The target is a virulence factor domain-containing protein from Actinomycetota.

Target sequence: MASSLITIYWRDIPAQITAQSGRVREKALLDPRFQLAIDQAAMVAGLSSTDDYVRQWRRETQDCGTDLAAVVAEELKKIEASYPPERVKNLVRSGGVESSDDE

Starting minibinder sequence: SLSPALLEFILRIRSGEITLQEFFELAKELREEIARALAENGFEPLTEEEWEVVKNAEAGIQSDDLEDVQKWRKVYYKIRLNLLEILRRAEQ

All structures and outcomes here are computed predictions, and none is measured in an experiment.

## Trial 1: Arg80Leu

Arg80Leu, in helix 4 of the starting binder, is computed to be strongly favorable. Arg80 lies against Asp39 on a target helix and forms a salt bridge with it; leucine stays against Asp39 without the charge pairing. Nearby, binder Tyr76 gains contact with target Gln35 and binder Leu84 with target Met43, while binder Leu66 loses target Arg59. A compact nonpolar side chain may let helix 4 settle better against the target, outweighing the salt bridge. This variant becomes the incumbent.

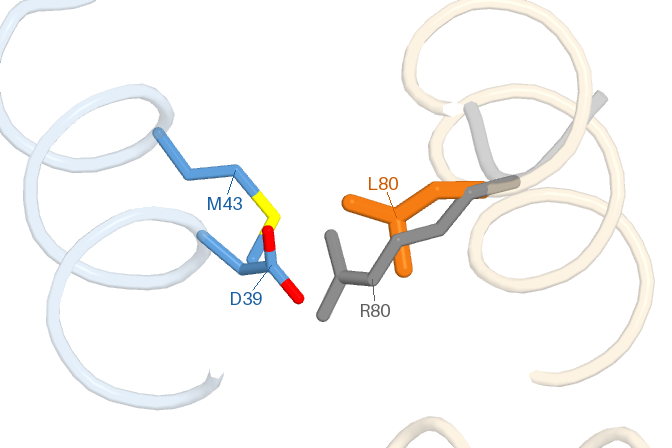
Arg80Leu, with the old side chain in gray, the new one in orange, and target Asp39 and Met43 in blue. Dashes in these pictures mark polar contacts in a single prediction; the discussion ignores those that don't recur across predictions.

## Trial 2: Arg73Lys

Also in helix 4, Arg73Lys is computed to be highly unfavorable, and the incumbent stands. Arg73 hydrogen bonds to target Gln35 and rests against target Trp57. With lysine, the binder cannot be placed reliably, so there are no new contacts to compare. Positive charge alone appears insufficient here; the shape and hydrogen-bonding geometry of the side chain's tip may matter more.

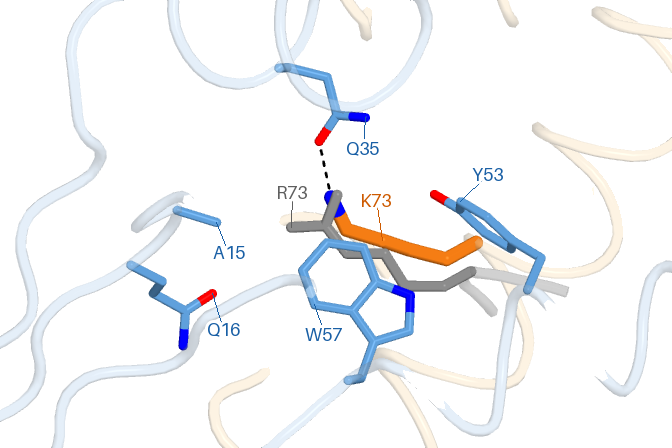
Arg73Lys with target Ala15, Gln16, Gln35, Tyr53 and Trp57.

## Trial 3: Ser15Lys/Ser63His

The pair Ser15Lys/Ser63His is computed to be unfavorable and is dropped. In binder helix 1, Ser15 grazes target Leu36, whereas lysine finds no lasting partner. In the loop between helices 3 and 4, His63 keeps the backbone hydrogen bond that serine makes with target Gln16. Binder Ile61 and Leu80 gain contact with target Leu29 and Met43, respectively, and binder Arg73 gains a hydrogen bond to target Gln16. These contacts do not explain the decline, and the trial cannot assign it to either mutation.

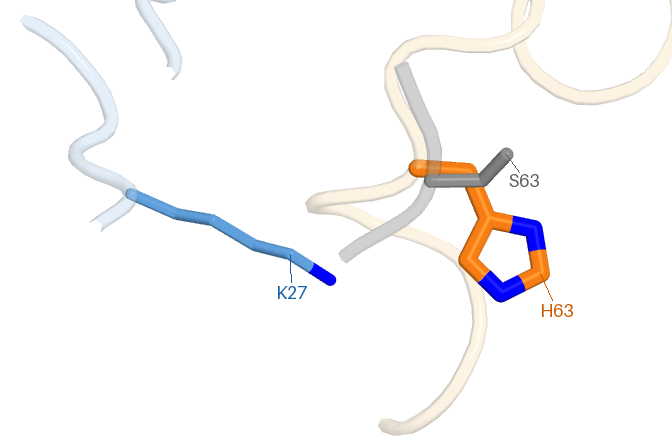
Ser63His beside target Lys27.

## Trial 4: Gln21Ala

The computed effect of Gln21Ala, in helix 2, is neutral, so the incumbent keeps its glutamine. Neither side chain makes a persistent contact with the target, which probably explains why trimming this one matters little.

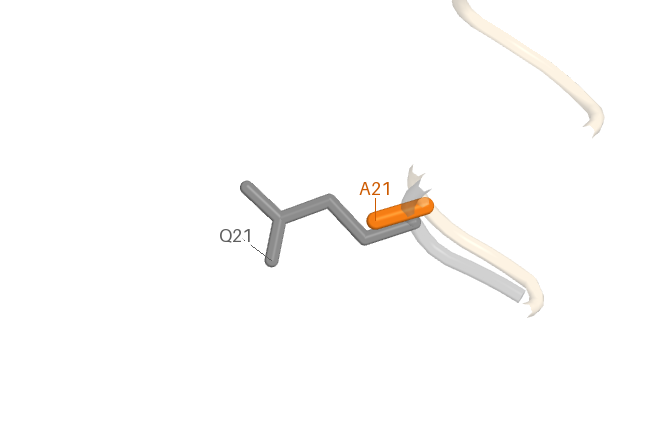
Gln21Ala, with no target residue near enough to draw.

## Trial 5: Asp64Gln/Val69His

Together, Asp64Gln/Val69His are computed to be strongly unfavorable, and neither is kept. Binder Asp64, in the loop before helix 4, engages the target's strands through contact with Ile6, a salt bridge with Arg25 and a backbone hydrogen bond with Arg59. Binder Val69, in helix 4, sits against target Trp57. The variant yields no dependable model of the complex. Losing the negative charge could be responsible, as could putting a larger, more polar ring beside the tryptophan.

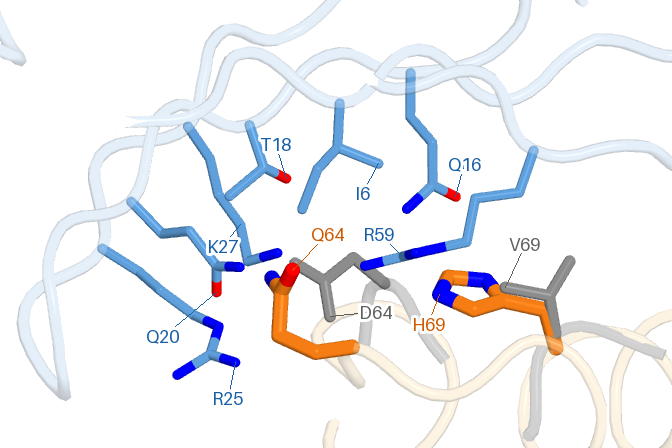
Asp64Gln/Val69His laid onto the incumbent's pose, with target Ile6, Gln16, Thr18, Gln20, Arg25, Lys27 and Arg59.

## Trial 6: Tyr77Ile

Tyr77Ile, in helix 4, is computed to be unfavorable by a wide margin and is set aside. The tyrosine fits among target Ala42, Thr50 and Tyr53 and hydrogen bonds to the backbone of target Leu47. Isoleucine retains Thr50 and Tyr53 but loses both Ala42 and the hydrogen bond. A short, branched side chain probably cannot fill the space that a flat aromatic ring spans.

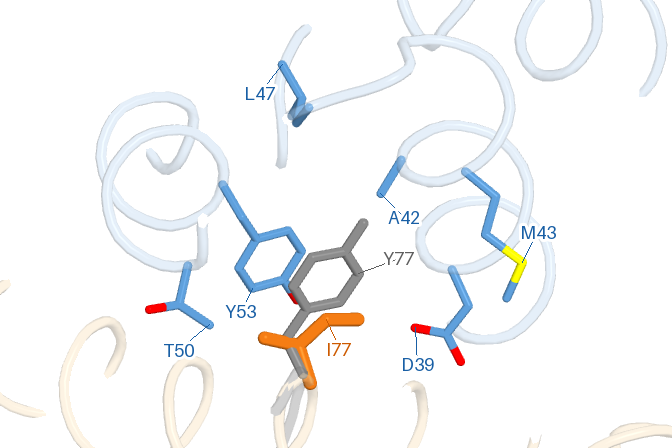
Tyr77Ile among target Asp39, Ala42, Met43, Leu47, Thr50 and Tyr53.

## Trial 7: Arg73Trp

For Arg73Trp, the computed outcome is very unfavorable, leaving the incumbent in place. Arginine reaches from helix 4 to target Gln35 and Trp57, while the tryptophan variant has no trustworthy placement on the target. An indole could in principle stack with the target's aromatic rings, but it may be too bulky and rigid for this site.

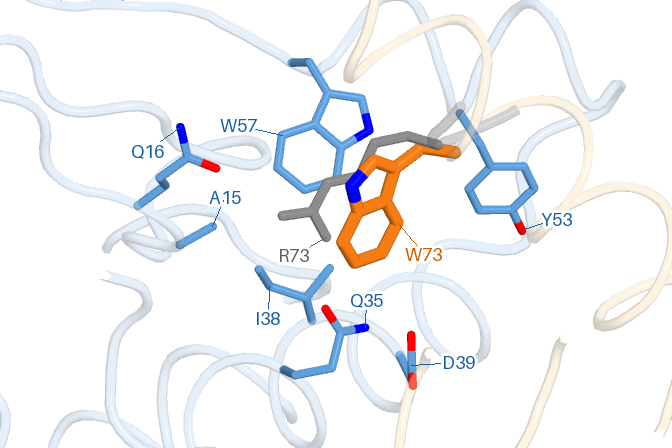
Arg73Trp with target residues including Gln35, Ile38, Asp39, Tyr53 and Trp57.

## Trial 8: Gly16Gln

Gly16Gln, in the loop after helix 1, is computed to be unfavorable and is not carried forward. Glycine only brushes target Pro32 and Leu36. Glutamine lies against target Leu36 and Gln40, hydrogen bonding to Gln40 and to the backbone of Leu36. Meanwhile, binder Tyr76 loses contact with target Gln35, and binder Leu81 with target Ser48. The new contacts at the edge may come at the cost of how well helix 4 is seated.

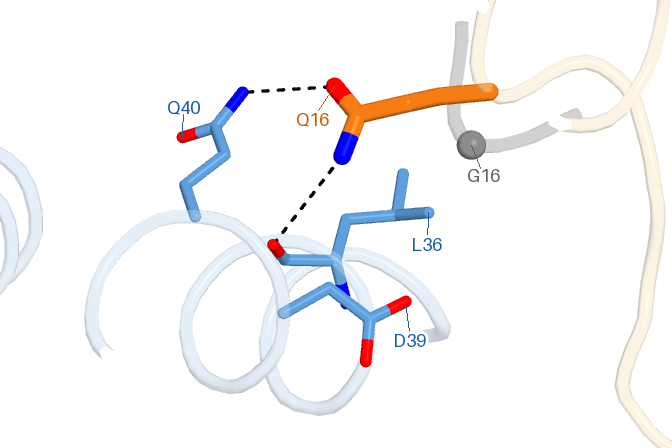
Gly16Gln near target Leu36, Asp39 and Gln40.

## Trial 9: Asp64Ile

The loop mutation Asp64Ile is computed to be strongly unfavorable, so aspartate stays. Its links to target Ile6, Arg25 and Arg59 give way to a complex too uncertain to interpret. Isoleucine might suit the nonpolar Ile6, but it cannot pair with Arg25. Changing binder position 64 alone is thus enough for a large predicted loss.

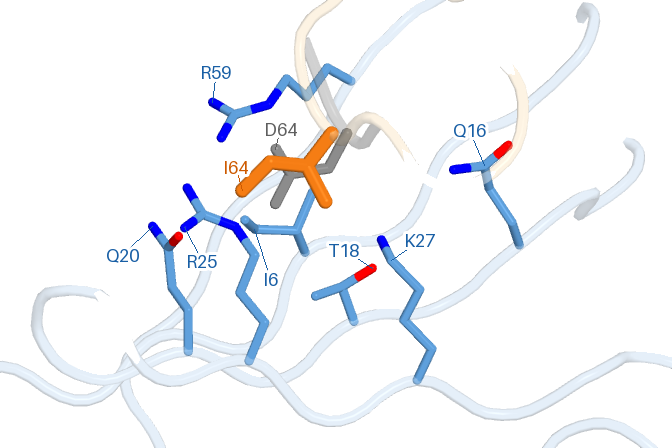
Asp64Ile superimposed on the incumbent's pose, with target residues including Ile6, Thr18, Arg25 and Arg59.

## Trial 10: Asp64His

Asp64His is computed to be highly unfavorable as well, and is discarded. Histidine is polar, but it cannot replace aspartate's salt bridge to target Arg25, and again no reliable arrangement emerges. Glutamine (in a paired mutation), isoleucine and histidine all remove the charge and add bulk, suggesting that this basic patch of the target prefers a small acidic residue.

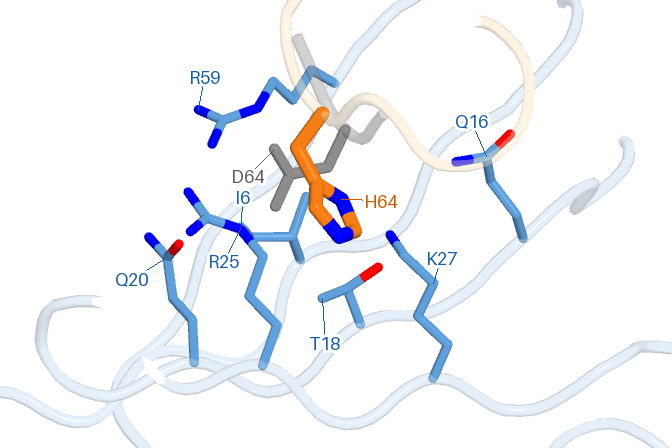
Asp64His laid onto the incumbent's pose, with target residues including Ile6, Arg25, Lys27 and Arg59.

## Trial 11: Leu66Val

Near the start of helix 4, Leu66Val is computed to be very unfavorable; the incumbent is retained. Leucine leans on Trp57 and Arg58 in a target strand, whereas with valine the binder's position is unresolved. Valine is shorter and, being branched next to the backbone, less suited to a helix. Either property could account for the loss.

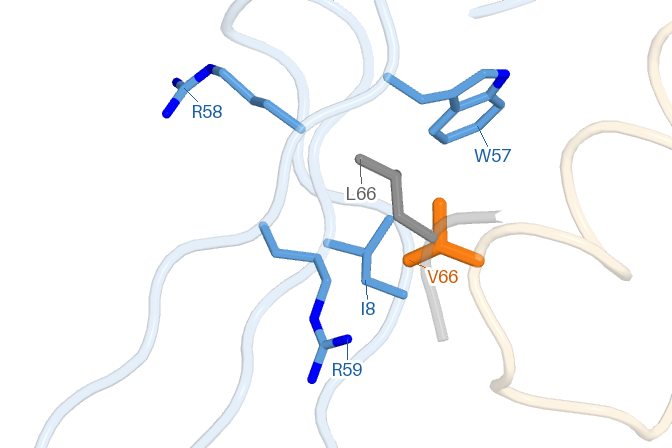
Leu66Val with target Ile8, Trp57, Arg58 and Arg59.

## Trial 12: Gln70Ser

Gln70Ser, in helix 4, has a strongly unfavorable computed effect and is rejected. Glutamine lies along target Val54 and hydrogen bonds to its backbone. Serine makes only glancing contact with target Val54 and Trp57, and binder Asp64 also loses its backbone hydrogen bond with target Arg59. Serine seems too short to bridge the gap, with consequences that may spread to the binder's loop.

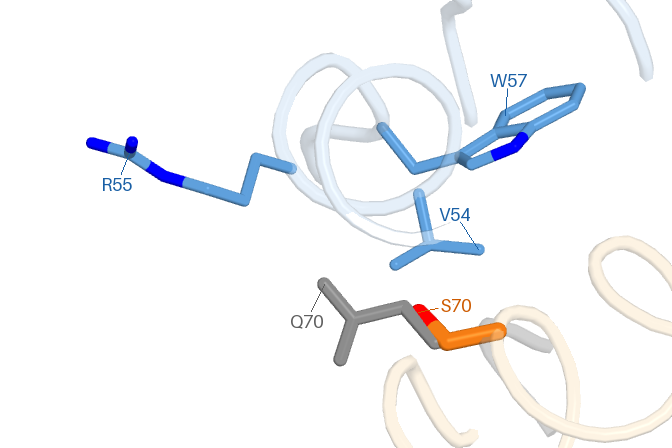
Gln70Ser beside target Val54, Arg55 and Trp57.

## Trial 13: Ser15Lys/Tyr77Phe

Ser15Lys/Tyr77Phe, in helices 1 and 4, is computed to be about neutral and does not replace the incumbent. Lys15 gives up serine's faint contact with target Leu36. Phe77 stays against target Ala42 and Tyr53 but loses target Thr50 and the hydrogen bond to Leu47, and binder Leu81 parts from target Ser48.

Unless the mutations offset each other, the contrast with Tyr77Ile suggests that the ring matters more than the hydroxyl. The result also points to Ser63His as the likelier cost in trial 3, although that mutation is not tested alone.

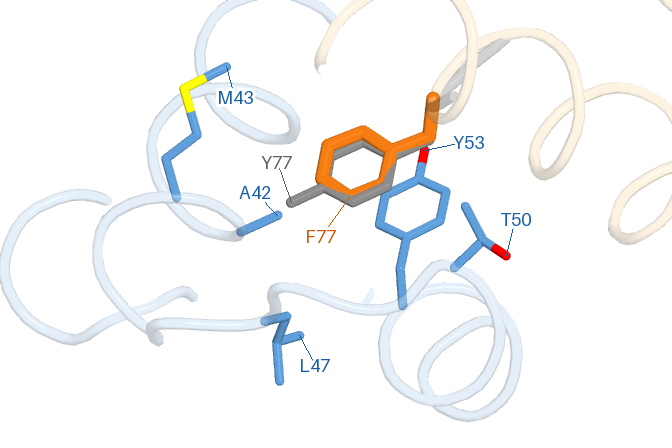
Tyr77Phe among target Ala42, Met43, Leu47, Thr50 and Tyr53.

## Trial 14: Leu80Asn

In helix 4, Leu80Asn is computed to be unfavorable, so leucine remains. Asparagine replaces leucine's packing against target Asp39 with a hydrogen bond to it. Binder Tyr77 loses its bond to the backbone of target Leu47, and binder Leu81 loses target Ser48. Arginine and asparagine both offer Asp39 a polar partner and both trail leucine, which suggests that nonpolar fit counts for more here.

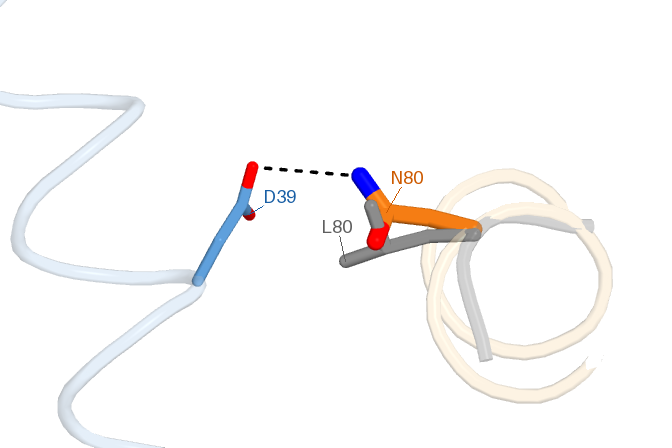
Leu80Asn next to target Asp39.

## Trial 15: Ser15Ala

Ser15Ala is computed to make essentially no difference, and the incumbent is unchanged. Both residues only skim target Leu36 from helix 1, so the serine hydroxyl appears to contribute little.

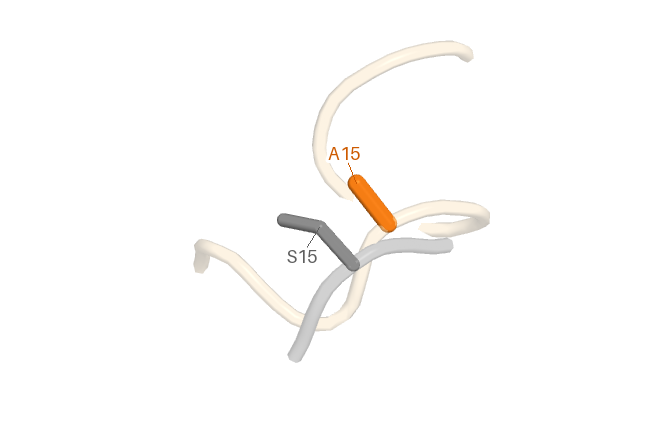
Ser15Ala, with no target residue close enough to be shown.

## Trial 16: Leu38Phe/Arg73Gln

Leu38Phe/Arg73Gln is computed to be strongly favorable and becomes the incumbent. Binder position 38, in helix 2, has no consistent target contact with either side chain. In helix 4, Gln73 preserves arginine's hydrogen bond to target Gln35 and its contact with Trp57, and adds both packing and a hydrogen bond with target Tyr53. An amide can donate and accept hydrogen bonds, which may suit this site better than arginine, lysine or tryptophan does. The contacts make Arg73Gln the likelier contributor, but neither mutation is isolated, and Phe38 could act through the binder's fold.

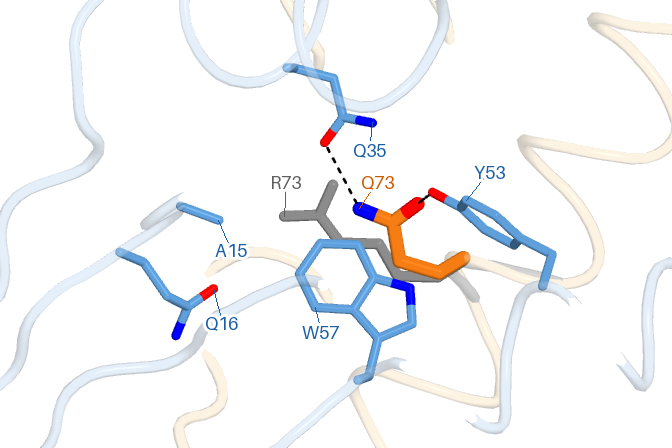
Arg73Gln with target Ala15, Gln16, Gln35, Tyr53 and Trp57.

## Final design

The best design carries Leu38Phe/Arg73Gln/Arg80Leu. It is computed to be far more favorable than the start, and its interface is predicted with confidence.

Final sequence: SLSPALLEFILRIRSGEITLQEFFELAKELREEIARAFAENGFEPLTEEEWEVVKNAEAGIQSDDLEDVQKWQKVYYKILLNLLEILRRAEQ

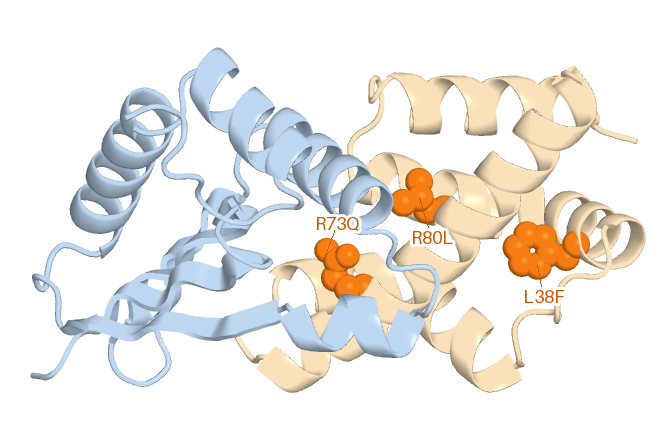
The whole final complex, with the target in pale blue, the binder in pale orange and the side chains that differ from the start as orange spheres.

## What the predictions favor

The modelled interface rests mainly on binder helix 4 and the stretch before it. Binder residues 61 to 64 make backbone hydrogen bonds with Lys27, Gln16 and Arg59 on the target's strands, and the predictions favor aspartate at 64, paired with target Arg25.

Along helix 4, they favor leucine at 66 against target Trp57 and Arg58, and glutamine at 70, long enough to reach the backbone of target Val54. Glutamine at 73, tested only alongside Phe38, links target Gln35, Tyr53 and Trp57. Position 77 appears to need an aromatic ring between target Ala42 and Tyr53, and position 80 does best with leucine despite facing target Asp39. Binder Val69, Lys74, Tyr76, Leu81 and Leu84 complete this face, with Lys74 in a salt bridge to target Asp51, but none is tested individually.

The predictions argue against removing the acid at binder position 64, shortening 66 or 70, placing lysine or tryptophan at 73, losing the ring at 77, or making 80 polar. Positions 15 and 21 tolerate alanine, while 16 fares better as glycine than as glutamine. Overall, they favor keeping helix 4 well seated over adding polar contacts at its expense.